Researcher: The target is 8-oxo-dGTP diphosphatase from Pseudomonadota: MKKPVAAAVVHLDGKILITRRAPGQSLAGLWEFPGGKIEHEESPQECIIRELHEELGVESVAGEILTTTTHAYPGGEIELIAISVELQSTQFTLQVHDRFEWVRPQELLRYNLAPADTPIAQEIIRKYG

The starting design is an antibody Fv: VH: QVQLVQSGAEVKKPGASVKVSCKASGYTNDGDLTNWMRQAPGQGLEWMGWILISSGAKTYADKFQGRVTFTLDTSISTAYMELSRLRSDDTAVYYCARMYFLIEDFDYWGQGTLVTVSS VL: DVVMTQSPLSLPVTLGQPASISCRSSQSVVNHIGFTFFHWYLQKPGQSPQLLIYLASFPASGVPDRFSGSGSGTDFTLKISRVEAEDVGVYYCMQSVRTPFTFGQGTKLEIK

Here is the predicted structure of the unmutated complex.
């Protein structure tokens, strides 16, 4: 069974947004691209707009799919869809994250990224680095 | 196959430190984490925290913050748990277990290391 | 912390009869991706715990088909359709949706 998940790639002024999972979550302290599960009959673009509103408190415009990666487990796989996003504000109200950083593509791998997000970071480096 | 082999039993005095090793073989993904648990005699299981093998990122349960340290020696595929300022109620079997980041279950466990703290 | 409450804590069972163990969490163990981070472990006498059921309902490799898990949200059940002597041990539920990861108190299954 495939579980589709969307992740936001926000590229602003030569930097990429990453967010750190807040204390109390299962992989707390790891950095990630914000996003979430694509719901029934929801497009990836609709998902990422909803998730950024829920997680960061901002409105956004979704663009193109930058890359899709898959992560297998016994019983199915996660399909992680990285989507280009333009934010309408950078004044965040964090709900599930305790920090954010604007990071040049070349520096992304210096952060302790969640394992699922490392391939996205590598593609960002290739494309924008 | 994944196998976890832990260091042998230890007897310590109160106030000392103990360092338990967990050698992993067969990890197949960059997203493997080593989790640490303990089980006092006749008691249930208690989670102590994890360390991500690929980066050394770690989380400690609040109860152990300030007393526990997780480290890695990736050249020999070994994770370590060090517990300091030992007390008699730290007497327990200490386990390492592999966690796959996507499922977050403990699918492979070490054999356990008995640490006895007595004066 | 998420509190995991098992019932019963002691479960004497006649060989060949069914057994059922329940576990209730103090809050939902379903994450925002829709994974139910809830698992069952069996600790046989003198052994390390072993994974029995992952993600509430999926049997781990090598687990006999007489074991099944069900439930959602906060209420979960492990069933053994026909208890065998090798099933003796302590069964633990565990959640991994929030840190600290927490286990239930354990259910000691014995043949009577």
């Amino acid at each position: 069974m495939k579980k589709p998940v969307a992740a936001a790639v926000v590229h602003l002024d030569g930097k990429i947004l990453i967010t750190r999972r807040a204390p109390g979550q299962s992989l707390a302290g790891l950095w990630e691209f914000p996003g979430g599960k694509i719901e029934h009959e929801e497009s990836p673009q609709e998902c990422i707009i909803r998730e950024l509103h829920e997680e960061l408190g901002v409105e956004s415009v979704a663009g193109e799919i930058l890359t899709t990666t898959t992560h297998a487990y016994p019983g199915g796989e996660i399909e992680l869809i990285a989507i280009s996003v333009e934010l309408q504000s950078t004044q965040f109200t964090l709900q599930v994250h305790d920090r954010f950083e604007w990071v040049r593509p070349q520096e992304l791998l210096r952060y302790n990224l969640a394992p699922a997000d490392t391939p996205i970071a590598q593609e960002i480096i290739r494309k924008y680095g | 196959q994944v196998q976890l082999v832990q260091s042998g039993a230890e007897v310590k005095k109160p106030g000392a430190s103990v360092k338990v090793s967990c050698k992993a073989s067969g990890y197949t993904n960059d997203g493997d984490l080593t989790n640490w648990m303990r089980q006092a005699p006749g008691q249930g299981l208690e989670w102590m925290g994890w360390i991500l093998i690929s980066s050394g990122a770690k989380t400690y349960a609040d109860k152990f913050q300030g007393r526990v340290t997780f480290t890695l020696d990736t050249s020999i595929s070994t994770a370590y748990m060090e517990l300091s300022r030992l007390r008699s109620d730290d007497t327990a079997v200490y386990y390492c277990a592999r966690m796959y980041f996507l499922i977050e279950d403990f699918d492979y466990w070490g054999q356990g290391t008995l640490v006895t703290v007595s004066s | 912390d998420v509190v995991m409450t098992q019932s019963p804590l002691s479960l004497p069972v006649t060989l060949g009869q069914p057994a059922s163990i329940s576990c209730r969490s103090s809050q939902s163990v379903v994450n925002h991706i829709g994974f139910t981070f809830f698992h069952w472990y069996l600790q046989k006498p003198g052994q390390s715990p072993q994974l029995l059921i992952y993600l509430a309902s999926f049997p781990a490799s090598g687990v006999p088909d007489r074991f099944s898990g069900s439930g959602s949200g906060t209420d979960f059940t492990l069933k053994i359709s026909r208890v065998e002597a090798e099933d003796v041990g302590v069964y633990y539920c565990m959640q991994s949706v929030r840190t600290p990861f927490t286990f239930g108190q354990g259910t000691k299954l014995e043949i009577k």

How does it sit?

Modeller: All structures and outcomes here are computed, with no binding measurements behind them. Numbering is sequential along each chain; binder residues carry VH or VL, and unlabelled ones are the target's.

In CDR-H3, VH F101, VH L102 and VH I103 cover H71, Y73, I78, P115 and A116. VH W50 lies against L27 and L30, while VH E104 and CDR-L3 hydrogen-bond to the loop around S26.

Researcher: Is VH I103L + VL F35Y predicted to strengthen or weaken binding?

Modeller: To weaken it. VH L103 still meets Y73. In CDR-L1, VL Y35 keeps K3 but trades I78 for V5 and K37, and VH L52 loses P115. Lost hydrophobic contact may outweigh a new salt bridge from VH E104 to R21, though neither mutation is isolated.

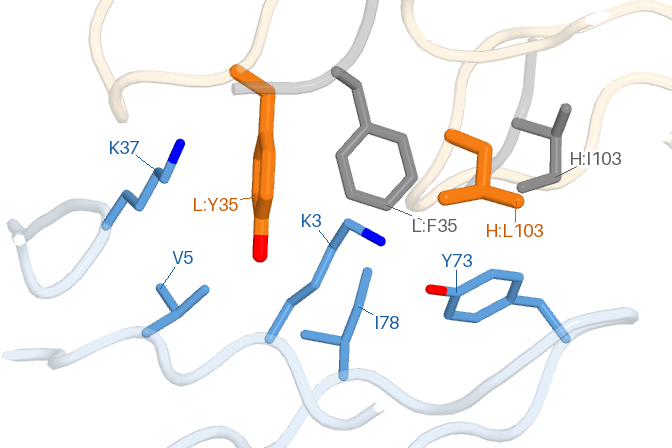
VL F35Y + VH I103L near K3, V5, K37, Y73 and I78, with old side chains gray, new ones orange and target residues blue. The close-ups each come from a single predicted structure, whose polar contacts are dashed; a bond that most other predictions lack is treated as absent in the text.

Researcher: Gain, loss or no change from VL T99Y?

Modeller: A large predicted loss. This CDR-L3 position keeps its backbone bond to G24 and its S26 contact, but loses a second bond to G24, while VH L52 leaves P115. Tyrosine reaches Q25 and the L27 backbone, yet may be too bulky here.

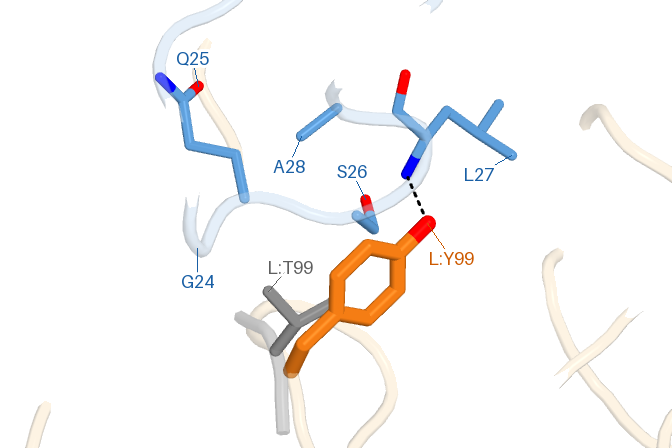
VL T99Y beside target residues G24 to A28.

Researcher: VH L33I + VH Y100L: good or bad for binding?

Modeller: Neither; predicted binding holds steady. VH I33 in CDR-H1 sits more firmly on L27, and VH L100 exchanges a bond to the A72 backbone for contact with Y73. VH F101 gains R21, L27 and A114 but loses H71, so the trades may cancel.

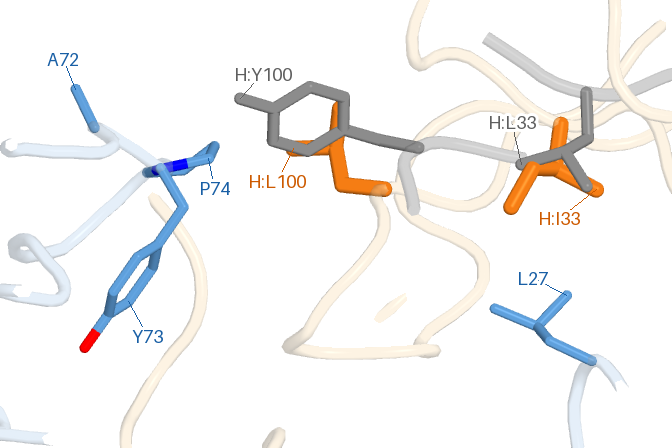
VH Y100L + VH L33I with L27, A72, Y73 and P74.

Researcher: Should VH Y100D strengthen or weaken binding?

Modeller: Predicted binding stays about the same. Aspartate hydrogen-bonds to H71 in place of tyrosine's bond to A72. This CDR-H3 position seems to accept quite different side chains.

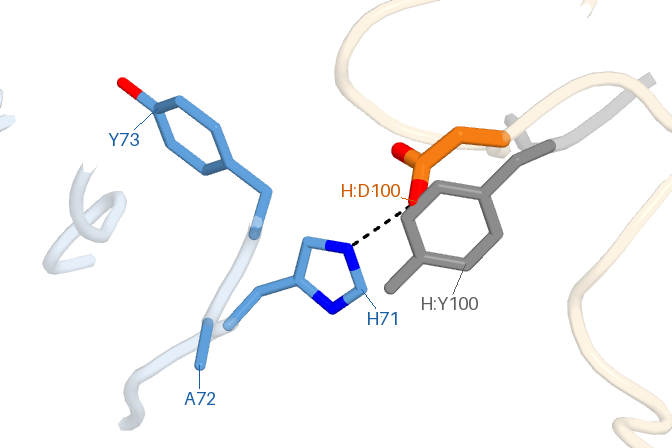
VH Y100D with H71, A72 and Y73.

Researcher: Gain, loss or no change from VH L33F?

Modeller: A predicted gain, so this replaces the start as the working design. Leucine only grazes L27, whereas phenylalanine reaches L27, L30 and P115. The larger ring probably fills a hydrophobic patch that neither leucine nor isoleucine spans.

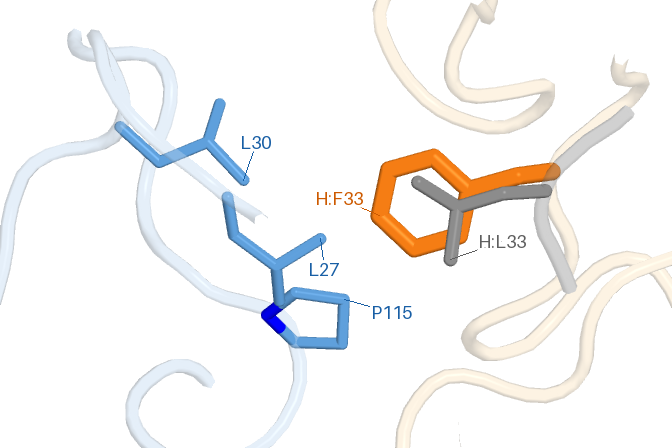
VH L33F with L27, L30 and P115.

Researcher: Is VH E104L a good or bad idea?

Modeller: Neither, by prediction. Leucine gives up the hydrogen bond to S26 but stays against L27. That bond appears dispensable when a nonpolar side chain of similar size takes over.

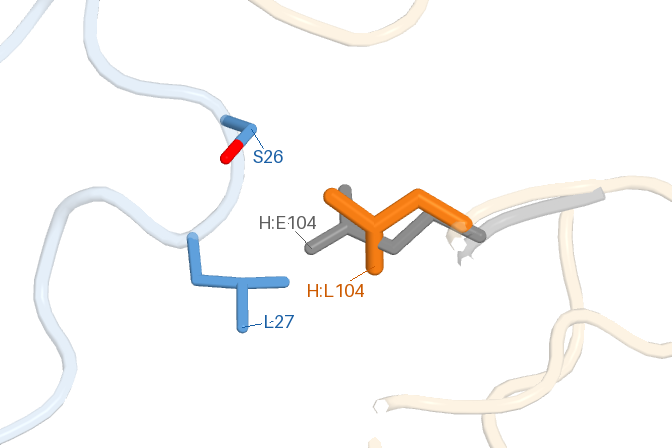
VH E104L with S26 and L27.

Researcher: Does VH M99H + VL L55D strengthen or weaken binding?

Modeller: It is predicted to weaken it greatly. Beforehand, VH M99 in CDR-H3 brushes L27 and VL L55 in CDR-L2 rests on Y73. The variant cannot be placed reliably, so its contacts are unknown. Polar groups may suit these nonpolar neighbours poorly, but either mutation could be responsible.

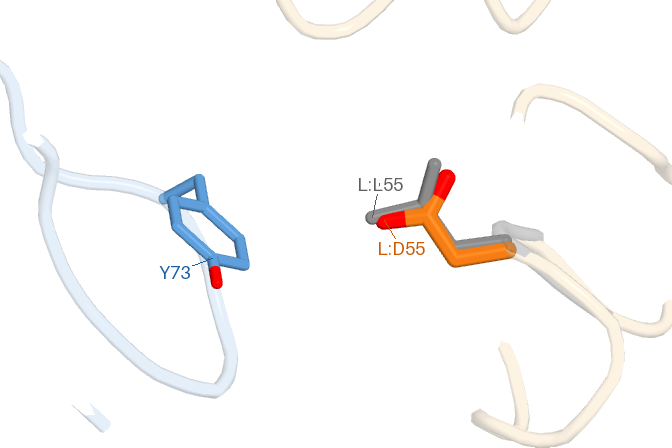
VL L55D near Y73, with the variant laid onto the earlier design's pose.

Researcher: Gain, loss or no change from VL G34D + VL R98Y?

Modeller: No predicted change. VL D34 in CDR-L1 forms salt bridges with K3 and K37, VL Y98 stays as peripheral as the arginine, and VH F101 loses H71. The new charge pairs may barely repay the cost of shedding water.

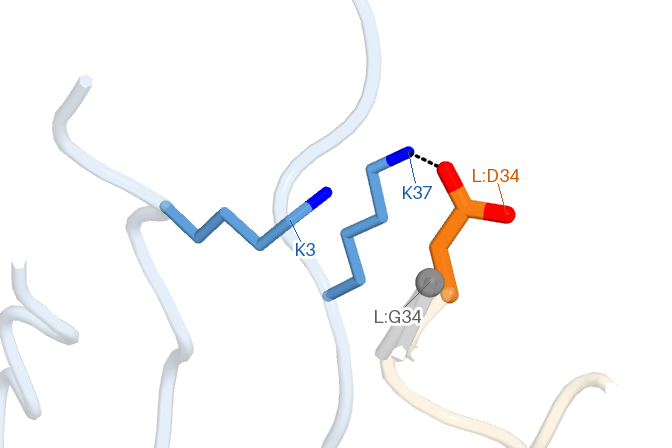
VL G34D with K3 and K37.

Researcher: VH G31W + VH S55L: good idea or bad?

Modeller: Bad for predicted binding. VH W31 in CDR-H1 spreads over H71, P115 and P119, while VH L55 in CDR-H2 touches N112 without serine's hydrogen bond. However, VH F33 and VH W50 both lose L30, and the latter loses its S26 bond. Added bulk may displace established packing.

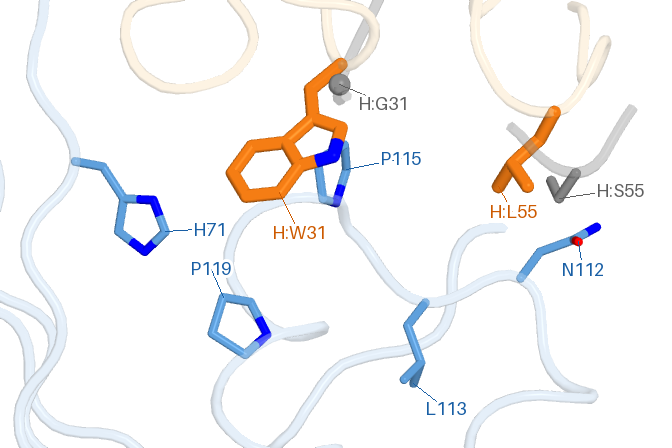
VH G31W + VH S55L with H71, N112, P115 and P119.

Researcher: Is VL H32K + VL T99S expected to strengthen or weaken binding?

Modeller: To strengthen it, and both join the working design. In CDR-L1, histidine hardly reaches G36 and K37; VL K32 forms salt bridges with E32 and E55 and bonds to the G35 backbone, despite the positive R21 nearby. VL S99 keeps the backbone bond to G24, shifting its packing there from S26, and VH W50 loses its S26 bond. Charge pairing plausibly drives the gain, though the lysine is not tested alone.

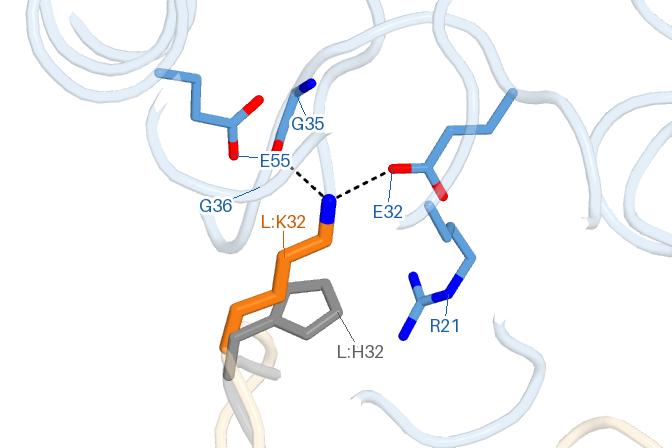
VL H32K with R21, E32, G35 and E55.

Researcher: Gain, loss or no change from VH A57G + VH I103M?

Modeller: No change is predicted. VH G57 in CDR-H2 mostly releases N112, VH M103 mostly releases Y73, and VH Y100 loses its A72 bond. These particular contacts seem to contribute little.

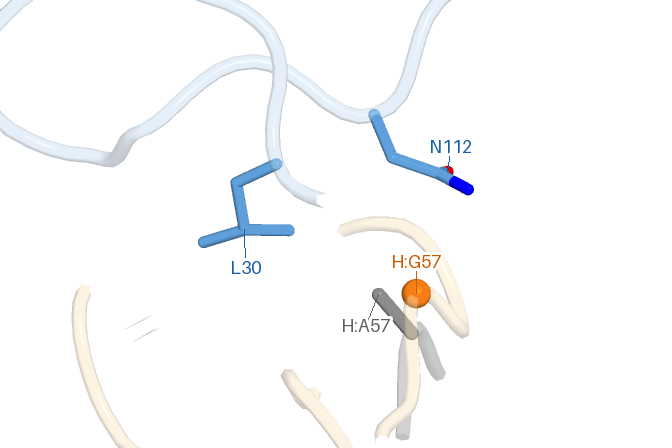
VH A57G with L30 and N112.

Researcher: Is VH T59Y + VL F101S good or bad for binding?

Modeller: Good; predicted affinity rises, and the working design takes both. In CDR-H2, VH Y59 lies against A28 where threonine bonds to its backbone. In CDR-L3, VL S101 gives up phenylalanine's S26 contact and finds no stable replacement. Either the added aromatic surface or reduced crowding could help.

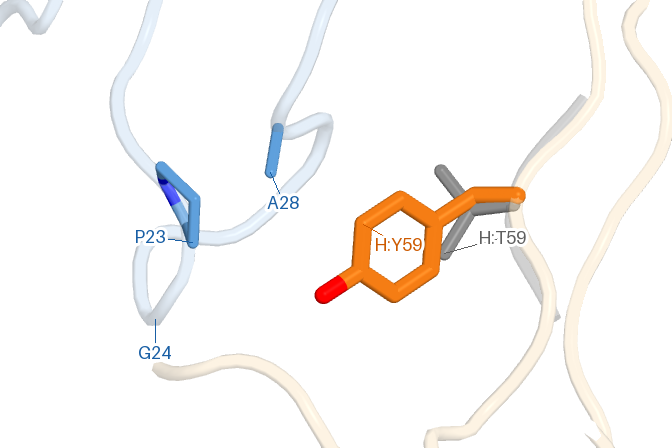
VH T59Y with P23, G24 and A28.

Researcher: Stronger or weaker with VH G31N + VH S55N?

Modeller: Neither; modelled binding is about level. VH N31 and VH N55 turn glancing contacts with P115 and N112, respectively, into closer ones. Such small polar groups may bury too little to matter.

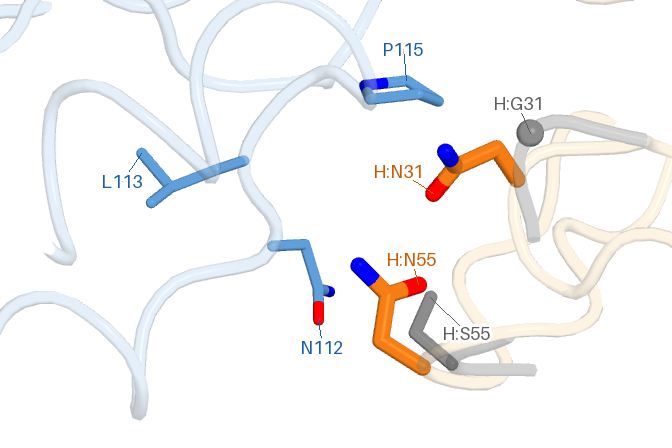
VH S55N + VH G31N with N112, L113 and P115.

Researcher: Gain, loss or no change from VH E104K?

Modeller: A large predicted loss. Glutamate bonds to S26 and lies on L27; with lysine, no dependable placement emerges. Since leucine is tolerated earlier, the likelier problem is added positive charge, perhaps repelled by R21, rather than the missing acid.

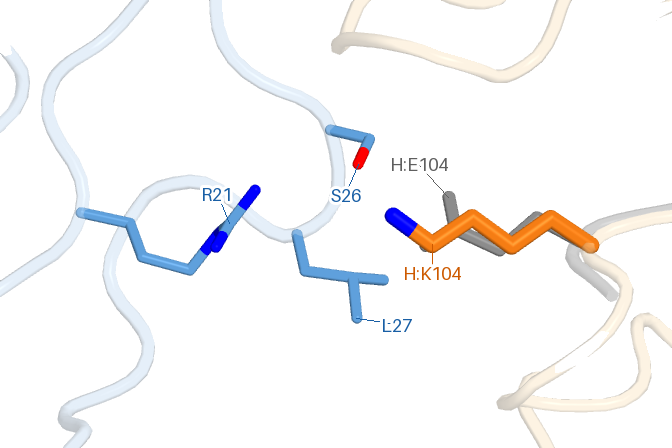
VH E104K near R21, S26 and L27, with the variant laid onto the earlier design's pose.

Researcher: VH E104F + VL I33Q: good idea or bad?

Modeller: Bad; predicted binding drops sharply. VH F104 touches S26 and L27 without the hydrogen bond, and VL Q33 in CDR-L1 still meets V5. The contacts alone don't explain the drop. An oversized ring or a polar amide against valine could be costly.

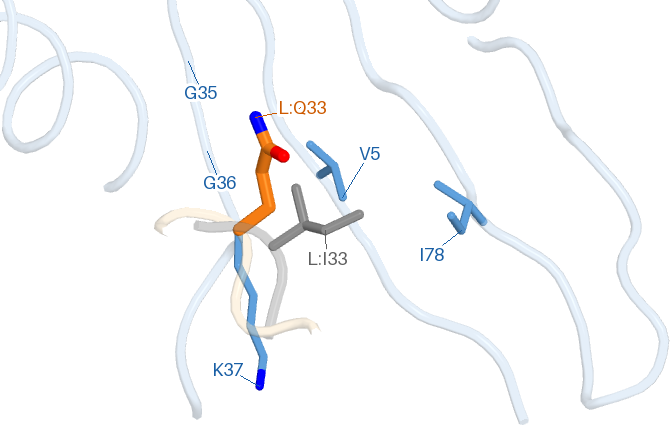
VL I33Q with V5, G35, G36, K37 and I78.

Researcher: Is VH F101Y + VH E104S predicted to strengthen or weaken binding?

Modeller: To weaken it greatly. VH Y101 keeps P115 and A116 but hydrogen-bonds to H71 instead of packing against it. VH S104 loses steady contact with both S26 and L27. Serine may be too short, or the tyrosine hydroxyl awkward to bury.

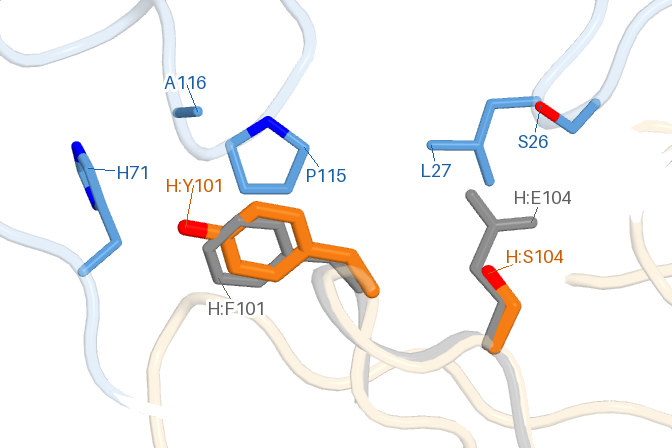
VH F101Y + VH E104S with S26, L27, H71, P115 and A116.

Researcher: Gain, loss or no change from VH S55N alone?

Modeller: No predicted change, so the working design stands. Asparagine sits closer to N112 than serine does, again without evident benefit.

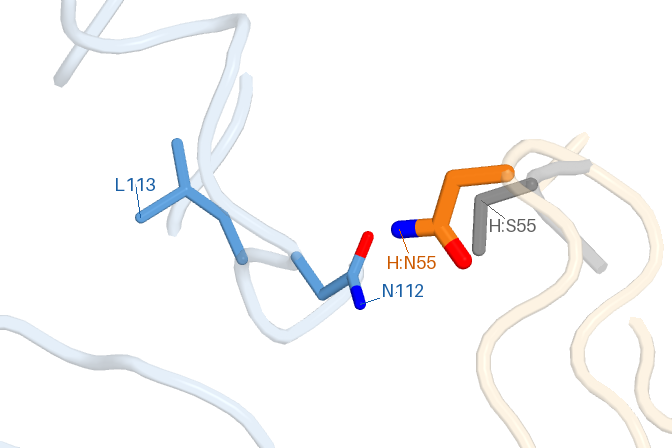
VH S55N with N112 and L113.

Researcher: Which design comes out best overall?

Modeller: The one carrying VH L33F + VH T59Y + VL H32K + VL T99S + VL F101S, predicted to bind far better than the start, with a confidently modelled interface: VH: QVQLVQSGAEVKKPGASVKVSCKASGYTNDGDFTNWMRQAPGQGLEWMGWILISSGAKYYADKFQGRVTFTLDTSISTAYMELSRLRSDDTAVYYCARMYFLIEDFDYWGQGTLVTVSS VL: DVVMTQSPLSLPVTLGQPASISCRSSQSVVNKIGFTFFHWYLQKPGQSPQLLIYLASFPASGVPDRFSGSGSGTDFTLKISRVEAEDVGVYYCMQSVRSPSTFGQGTKLEIK

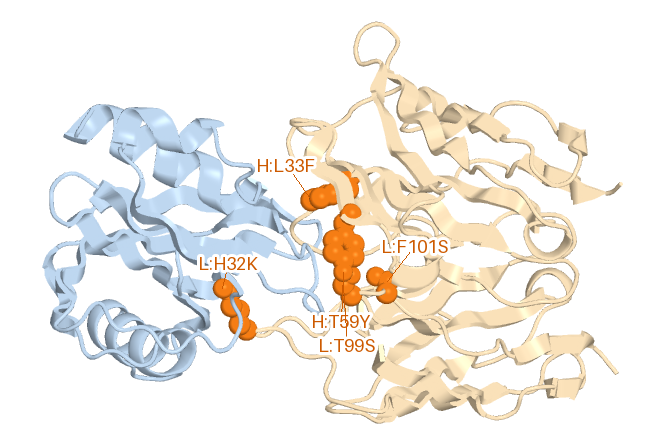
The whole final complex, target pale blue and binder pale orange, with side chains that differ from the start as orange spheres.

Researcher: What does this target want from a binder?

Modeller: The predictions favor a hydrophobic centre. An aromatic ring at VH 33 spans L27, L30 and P115, the only gain traced to a single mutation. VH W50 and VH L52 share that patch, while VH F101 and VH L102 cover the surface around H71. VH 104 suits a medium-sized side chain that reaches L27, such as glutamate or leucine.

Around that centre, they favor lysine at VL 32 facing E32 together with serine at VL 99, and tyrosine at VH 59 together with serine at VL 101. The CDR-L3 backbone bonds to G24 and S26 remain in place.

They disfavor lysine at VH 104 and a bulky tyrosine at VL 99. With less certainty, because the mutations come paired, they also warn against a large ring at VH 31 and polar replacements for VL I33, VL L55 or VH F101. Extra contacts alone are a poor guide, especially when the packing on L30 or P115 gives way.